The nanobody covers a sheet of β-strands and the adjoining loops on a membrane-bound protein from Bastillevirus. This surface combines an exposed strand edge, a patch of aromatic and aliphatic side chains, and scattered charges. All structures and binding outcomes described here come from prediction, and none from measurement.

Target sequence: MNGIADLSKLEGYDELHKSVTVATFRDSSDPIRMEVALFEVVDGEAFVELFSKDEKDGDVVSIVLDEGKVDELIEALQKAKKLKEELYYVY

Starting nanobody sequence: QVQLVETGGGLVQPGGSLRLSCTASGFISGVSRMTWYRQAPGKQRELVAVIISNLGIINYTDSVRGRFTISRDNTKNMVYLQMNSLKPEDTAVYYCNVGRLSSWGQGTQVTVSS

The two are predicted to dock like this:
């Protein structure tokens, strides 16, 4: 069995959802709560989930990424950050 | 507010079949992961089956693999659990969940008894 991960050993592991929250963030002016999580299906395969809940009306979004899409998103965010720094840096 | 409603439970003899349904009242936009859990008396709630529809992934806990089938109607944000060859150890309250939602429905009781 290659690449066995054991999420249950991580601090903050949620046994019910088989997951650990990697990051939680929320804009102070916005009722939307966003999470990045790593969750495990029954046989030990793990996935990255982007989860969002609008705490005012309860609307939810759950997007599960495969490994290729995780890499693409990371690259896209890095490009966006670099462009912002190059074009709009003032101090 | 999203509310989950599980239906389709009942009393059945060993070897029988049941089909559970989960409906989400309210609006759920873009939900990829839907899951069935069960809780037997005196035990912790456990994952039974998961469907990750955007990736075409379906998986089951070992004790139900080959007997249960999870499916989803994407047009209605409904999920189903077809339970075949039921055994007494499948007796539990069954719950569905969407993504990482912290709230739960009332569940639906499945009882397998002669």
């Amino acid at each position: 069995m290659n690449g066995i991960a054991d999420l249950s050993k991580l601090e903050g592991y949620d046994e019910l959802h088989k997951s650990v929250t990697v990051a939680t963030f929320r804009d102070s002016s916005d009722p939307i709560r966003m999470e990045v999580a790593l969750f495990e299906v029954v046989d030990g395969e793990a996935f990255v989930e982007l989860f969002s809940k609008d705490e005012k009306d309860g609307d939810v979004v759950s997007i599960v990424l495969d490994e290729g899409k995780v890499d693409e998103l990371i690259e896209a965010l890095q490009k966006a950050k670099k462009l912002k720094e190059e074009l709009y840096y003032v101090y | 507010q999203v509310q989950l409603v599980e239906t389709g439970g009942g009393l059945v003899q060993p070897g029988g079949s049941l089909r559970l349904s989960c409906t989400a009242s309210g609006f759920i936009s873009g939900v990829s992961r839907m899951t069935w859990y069960r809780q037997a008396p005196g035990k912790q709630r456990e994952l039974v089956a998961v469907i990750i529809s955007n990736l075409g992934i379906i998986n089951y806990t070992d004790s139900v693999r080959g007997r249960f089938t999870i499916s989803r109607d994407n047009t209605k944000n409904m999920v189903y659990l077809q339970m075949n060859s039921l055994k007494p150890e499948d007796t539990a309250v069954y719950y569905c969940n969407v993504g990482r939602l912290s709230s739960w429905g009332q569940g639906t009781q499945v009882t397998v008894s002669s």

Residues are numbered sequentially along each chain, not by an antibody scheme. In the starting model, CDR1 pairs backbone to backbone with target V60 and S62, while CDR2 lies over target F39, V41 and F47. R100 of CDR3 reaches target S19, T21 and E35, and framework residues Y37, R45 and W104 surround target L16. Every change is made in the binder, and each candidate is compared with the parent sequence, meaning the best design up to that point.

The first candidate carries V31→I in CDR1, and predicted affinity is essentially unchanged. Valine only grazes target V60 and S62, whereas the longer isoleucine rests against target I63. Elsewhere, binder N59 gains contact with target V41, and binder N54 loses its hydrogen bond to the backbone of target V64. These shifts may offset each other, and the change is not kept.

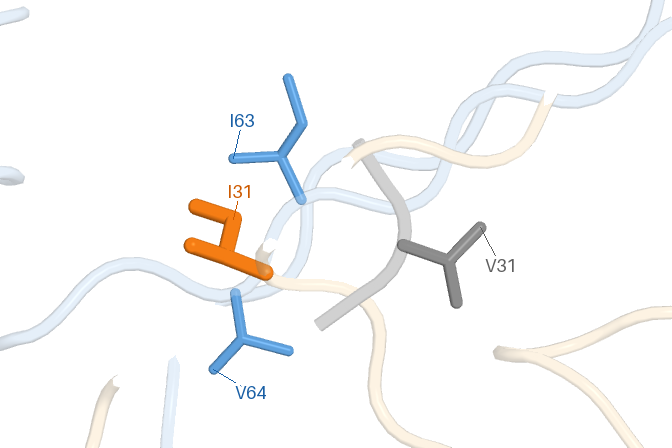
Binder V31→I near target I63 and V64, with the old binder laid onto the new pose, the old side chain gray, the new one orange and target residues blue. Dashes in these pictures mark polar contacts in a single prediction; a bond that most other predictions lack is treated as absent in the text.

G30→N with R33→V is disfavored by the calculation. In the parent sequence, binder G30 pairs with the backbone of target S62, while binder R33 lies against target F39 and forms a salt bridge with E49. Valine cannot make that bridge, but the candidate has no reliable pose, and the effects of the two changes cannot be separated.

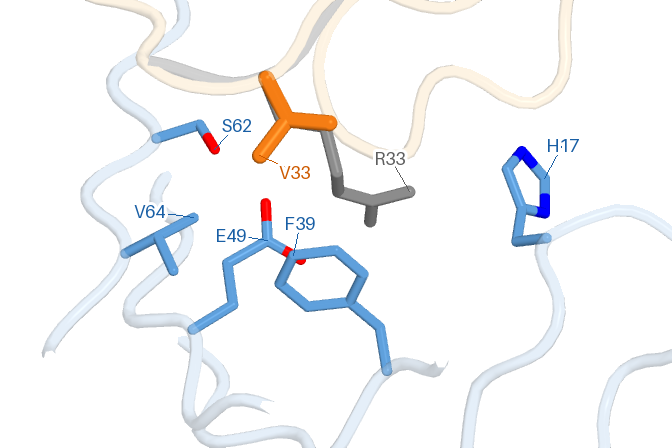
Binder R33→V with target H17, F39, E49, S62 and V64.

S29→H is predicted to be tolerated, with no clear gain, and is not carried forward. Binder S29 bonds to target V60 through its backbone, which a histidine could also do. That may explain the neutral result, although the new pose is too uncertain to confirm it.

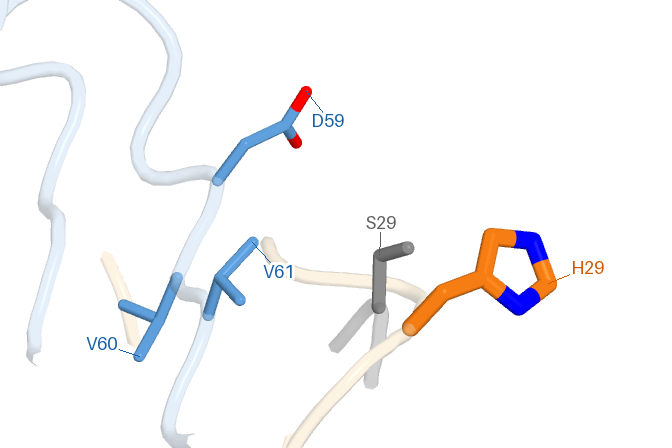
Binder S29→H with target D59, V60 and V61.

For S32→D, the predicted effect is positive. Both residues pair with the backbone of target S62 and contact I63 and V64. Aspartate gives up the serine side chain's hydrogen bond to the S62 backbone, but packs against that residue and bonds to the backbone of V64. A short carboxylate is a good acceptor for an exposed backbone amide, which plausibly suits this strand edge. The candidate becomes the parent sequence.

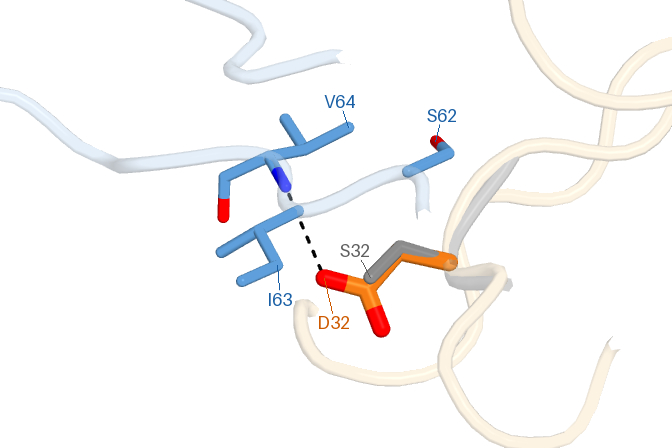
Binder S32→D with target S62, I63 and V64.

Combining F27→L, D32→Y, I57→V and R100→Y lowers predicted affinity. Binder F27 has only marginal contact with target V60, and binder I57 rests on target F47. The other two changes remove the aspartate at the strand edge and the arginine that bonds to target S19, T21 and E35. Those polar losses are likely causes, but no dependable pose is available to test this.

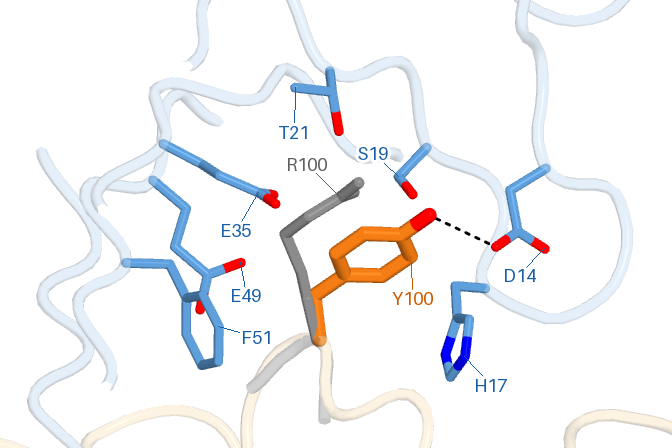
Binder R100→Y with target D14, H17, S19, T21, E35, E49 and F51.

With L55→F and L101→I, the modelled interaction gets weaker. Binder L55 sits against target F47 and D66, while binder L101 contacts target K53 and makes a backbone hydrogen bond to H17. Both replacements remain hydrophobic, so shape may be at fault, whether the broader ring or the β-branch. The candidate's own placement is unresolved.

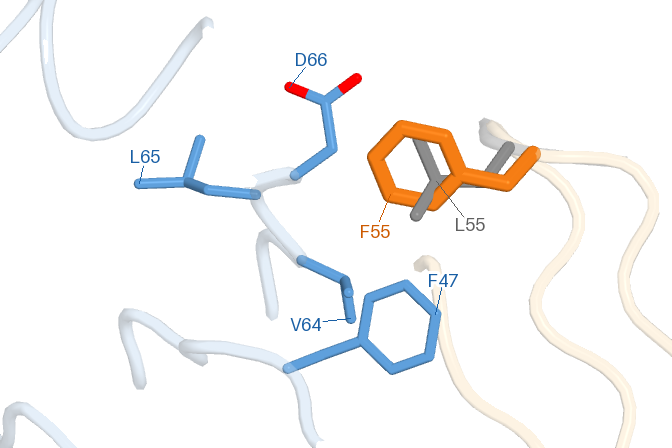
Binder L55→F with target F47, V64, L65 and D66.

A candidate with G30→S, V31→I, D32→S and R33→L has much lower predicted affinity. This stretch of CDR1 runs along target S62 to V64. The changes undo the favored aspartate and remove the charge that pairs with target E49. With no trustworthy pose, the size of the drop cannot be assigned to any one position.

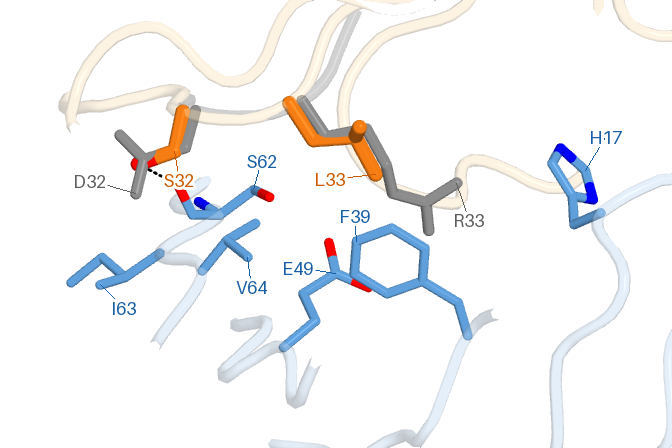
Binder D32→S and R33→L with target H17, F39, E49, S62, I63 and V64.

D32→R together with L55→F is predicted to be damaging. Arginine puts a long hydrogen-bond donor where a short acceptor meets the backbone of target V64, and phenylalanine again replaces the leucine beside target F47. Either could interfere, and the model does not settle on a binding position.

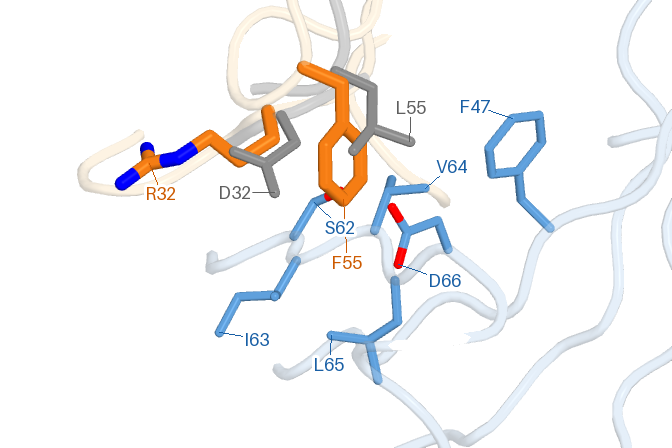
Binder L55→F and D32→R with target F47, S62, I63, V64, L65 and D66.

The calculation also disfavors D32→W with R100→L. Tryptophan is far bulkier than the aspartate lying against target S62, I63 and V64. Leucine might preserve some of the arginine's packing on target A37 and F51, but it cannot bond to S19, T21 or E35. These are chemical inferences, since the new contacts are uncertain.

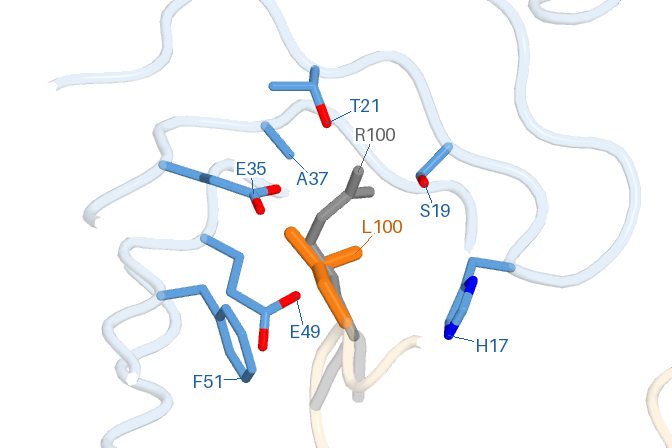
Binder R100→L with target H17, S19, T21, E35, A37, E49 and F51.

G30→N, V31→I, D32→S and R33→L together have a strongly negative predicted effect. This candidate differs from the earlier CDR1 combination only in having asparagine instead of serine at binder position 30, and it too lacks a credible pose. The similar outcomes suggest that the shared changes matter, particularly the loss of the side chains that engage target V64 and E49.

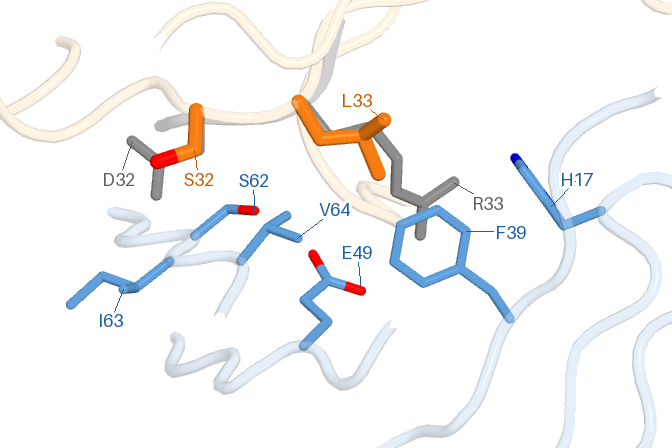
Binder D32→S and R33→L with target H17, F39, E49, S62, I63 and V64.

On its own, R33→Y weakens the modelled interaction. A tyrosine could lie against target F39 as the arginine does, but it cannot form the salt bridge with target E49. In this parent sequence the ring apparently does not make up for the charge, although its placement is not reliably predicted.

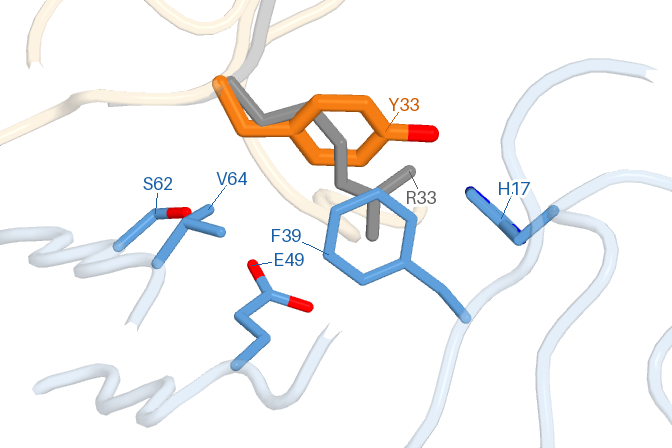
Binder R33→Y with target H17, F39, E49, S62 and V64.

The set D32→Y, N97→Y, V98→W and R100→S is predicted to be highly damaging. Binder N97 only brushes target H17, and binder V98 is similarly loose against target F51 and V60. Large rings at these positions may crowd the interface, while the other changes strip away the polar contacts of binder D32 and R100. No well-defined complex emerges to distinguish these explanations.

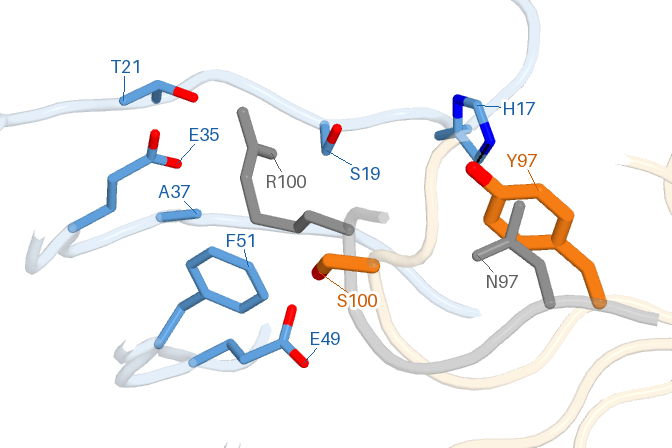
Binder R100→S and N97→Y with target H17, S19, T21, E35, A37, E49 and F51.

Predicted affinity is lower for N54→D with L101→T. Binder N54 bonds to the backbone of target V64, and aspartate would lose the amide's donor group while adding a negative charge near binder D32. Threonine is shorter than the leucine that reaches target K53 and, like the isoleucine tried earlier, is β-branched. The pose is too uncertain to show which matters.

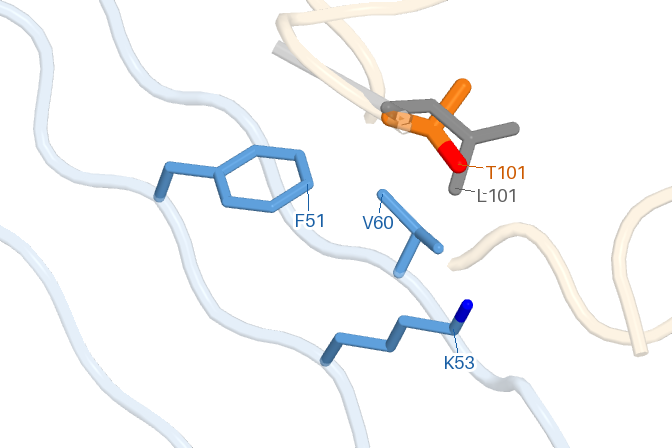
Binder L101→T with target F51, K53 and V60.

Pairing F27→L with R33→F has a negative predicted effect. The first change alters a marginal contact with target V60, and the second again trades the salt bridge to target E49 for a ring. The result is consistent with that of the lone tyrosine, though there is no firm pose to inspect.

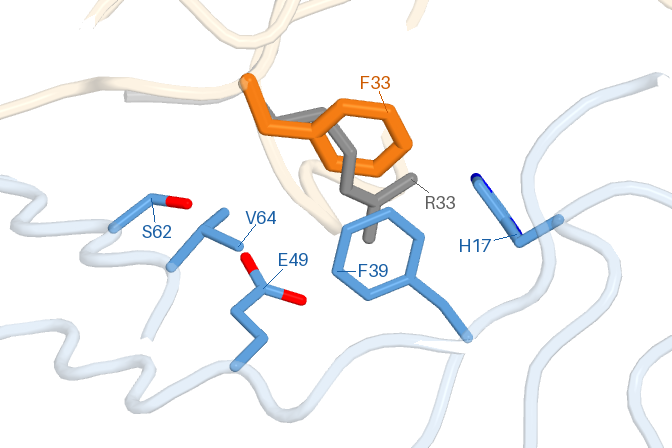
Binder R33→F with target H17, F39, E49, S62 and V64.

V31→I, now made alone alongside binder D32, leaves the modelled interaction about the same. Valine contacts target S62 in this parent sequence, and isoleucine touches V60 as well. The added contact appears to be worth little, and the change is not retained.

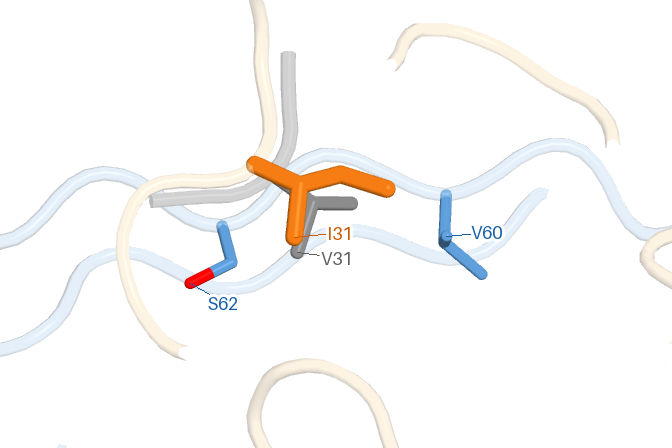
Binder V31→I with target V60 and S62.

The combination of G30→S, R33→Y, V50→G and L101→N is strongly favored by the calculation. Binder S30 preserves the backbone pairing with target S62. Binder Y33 gives up the salt bridge to target E49 but packs on both F39 and V41, while binder position 50 has little contact with V41 before or after. Binder N101 keeps the backbone bond to target H17, touches F51 and hydrogen-bonds to K53, where leucine offers only packing. In addition, binder I52 gains contact with target V41, binder N59 bonds to the backbones of target V41 and D43, and binder R100 no longer packs on target E49.

Because R33→Y is disfavored alone, its effect evidently depends on the accompanying changes. Removing the side chain at binder position 50 may make room for the ring and let CDR2 settle closer to the target, but no candidate isolates this. All four changes enter the parent sequence.

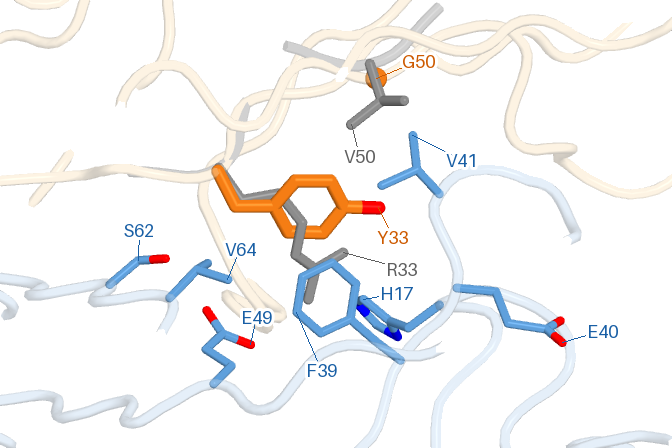
Binder R33→Y and V50→G with target H17, F39, E40, V41, E49, S62 and V64.

V31→I with S102→D is predicted to be advantageous. Binder S102 has no persistent target contact, whereas aspartate forms salt bridges with target R33 and K53. Binder I31 only skims target V60 and S62, where valine packs on S62. Elsewhere, binder I28 and Y33 gain backbone hydrogen bonds to target D59 and S62, respectively, and binder V98 gains contact with target V60. Binder Q1 loses its bond to target D57, and binder V2 leaves target V60. Since V31→I is neutral in both earlier backgrounds, the new charge pairing is the likelier source of the gain, although it is not tested alone. Both changes are kept.

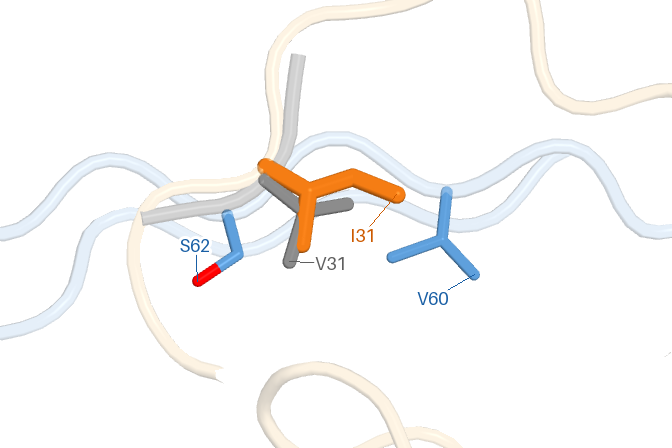
Binder V31→I with target V60 and S62.

This candidate is the best overall, with a confidently modelled interface and much higher predicted affinity than the starting nanobody. It carries G30→S, V31→I, S32→D, R33→Y, V50→G, L101→N and S102→D.

Final nanobody sequence: QVQLVETGGGLVQPGGSLRLSCTASGFISSIDYMTWYRQAPGKQRELVAGIISNLGIINYTDSVRGRFTISRDNTKNMVYLQMNSLKPEDTAVYYCNVGRNDSWGQGTQVTVSS

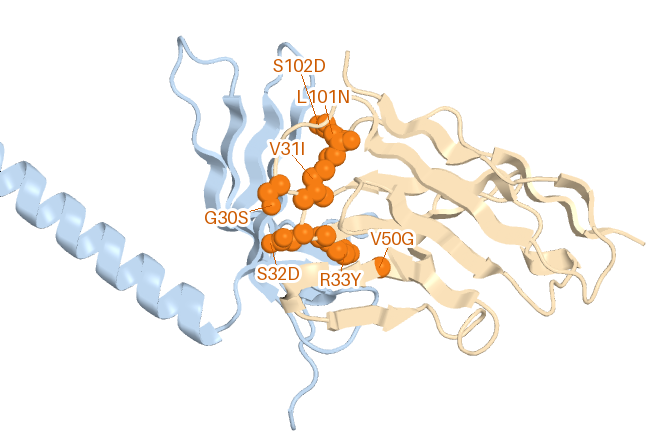
The whole final complex, with the target pale blue, the binder pale orange and the side chains that differ from the start as orange spheres.

The predictions favor a binder whose CDR1 follows the target strand from D59 to V64, with backbone pairing at S62 and a short acceptor, aspartate, at binder position 32. They favor hydrophobic cover for target F39, V41 and F47, supplied by binder Y33, I52, L55 and I57, with the tyrosine supported only in the combination that includes G50. In CDR3, the preferred pattern is arginine at 100 for target S19, T21 and E35, asparagine at 101 for target K53, and aspartate at 102 for target R33 and K53. Framework Y37, R45 and W104 enclose target L16 in both the starting and final models, but are never varied.

The calculation disfavors replacing binder R33 with an uncharged residue without supporting changes. It also disfavors every candidate with a bulky residue at binder position 32, phenylalanine at 55, a β-branched residue at 101 or a replacement for R100, although each of these is seen only in combination with other changes.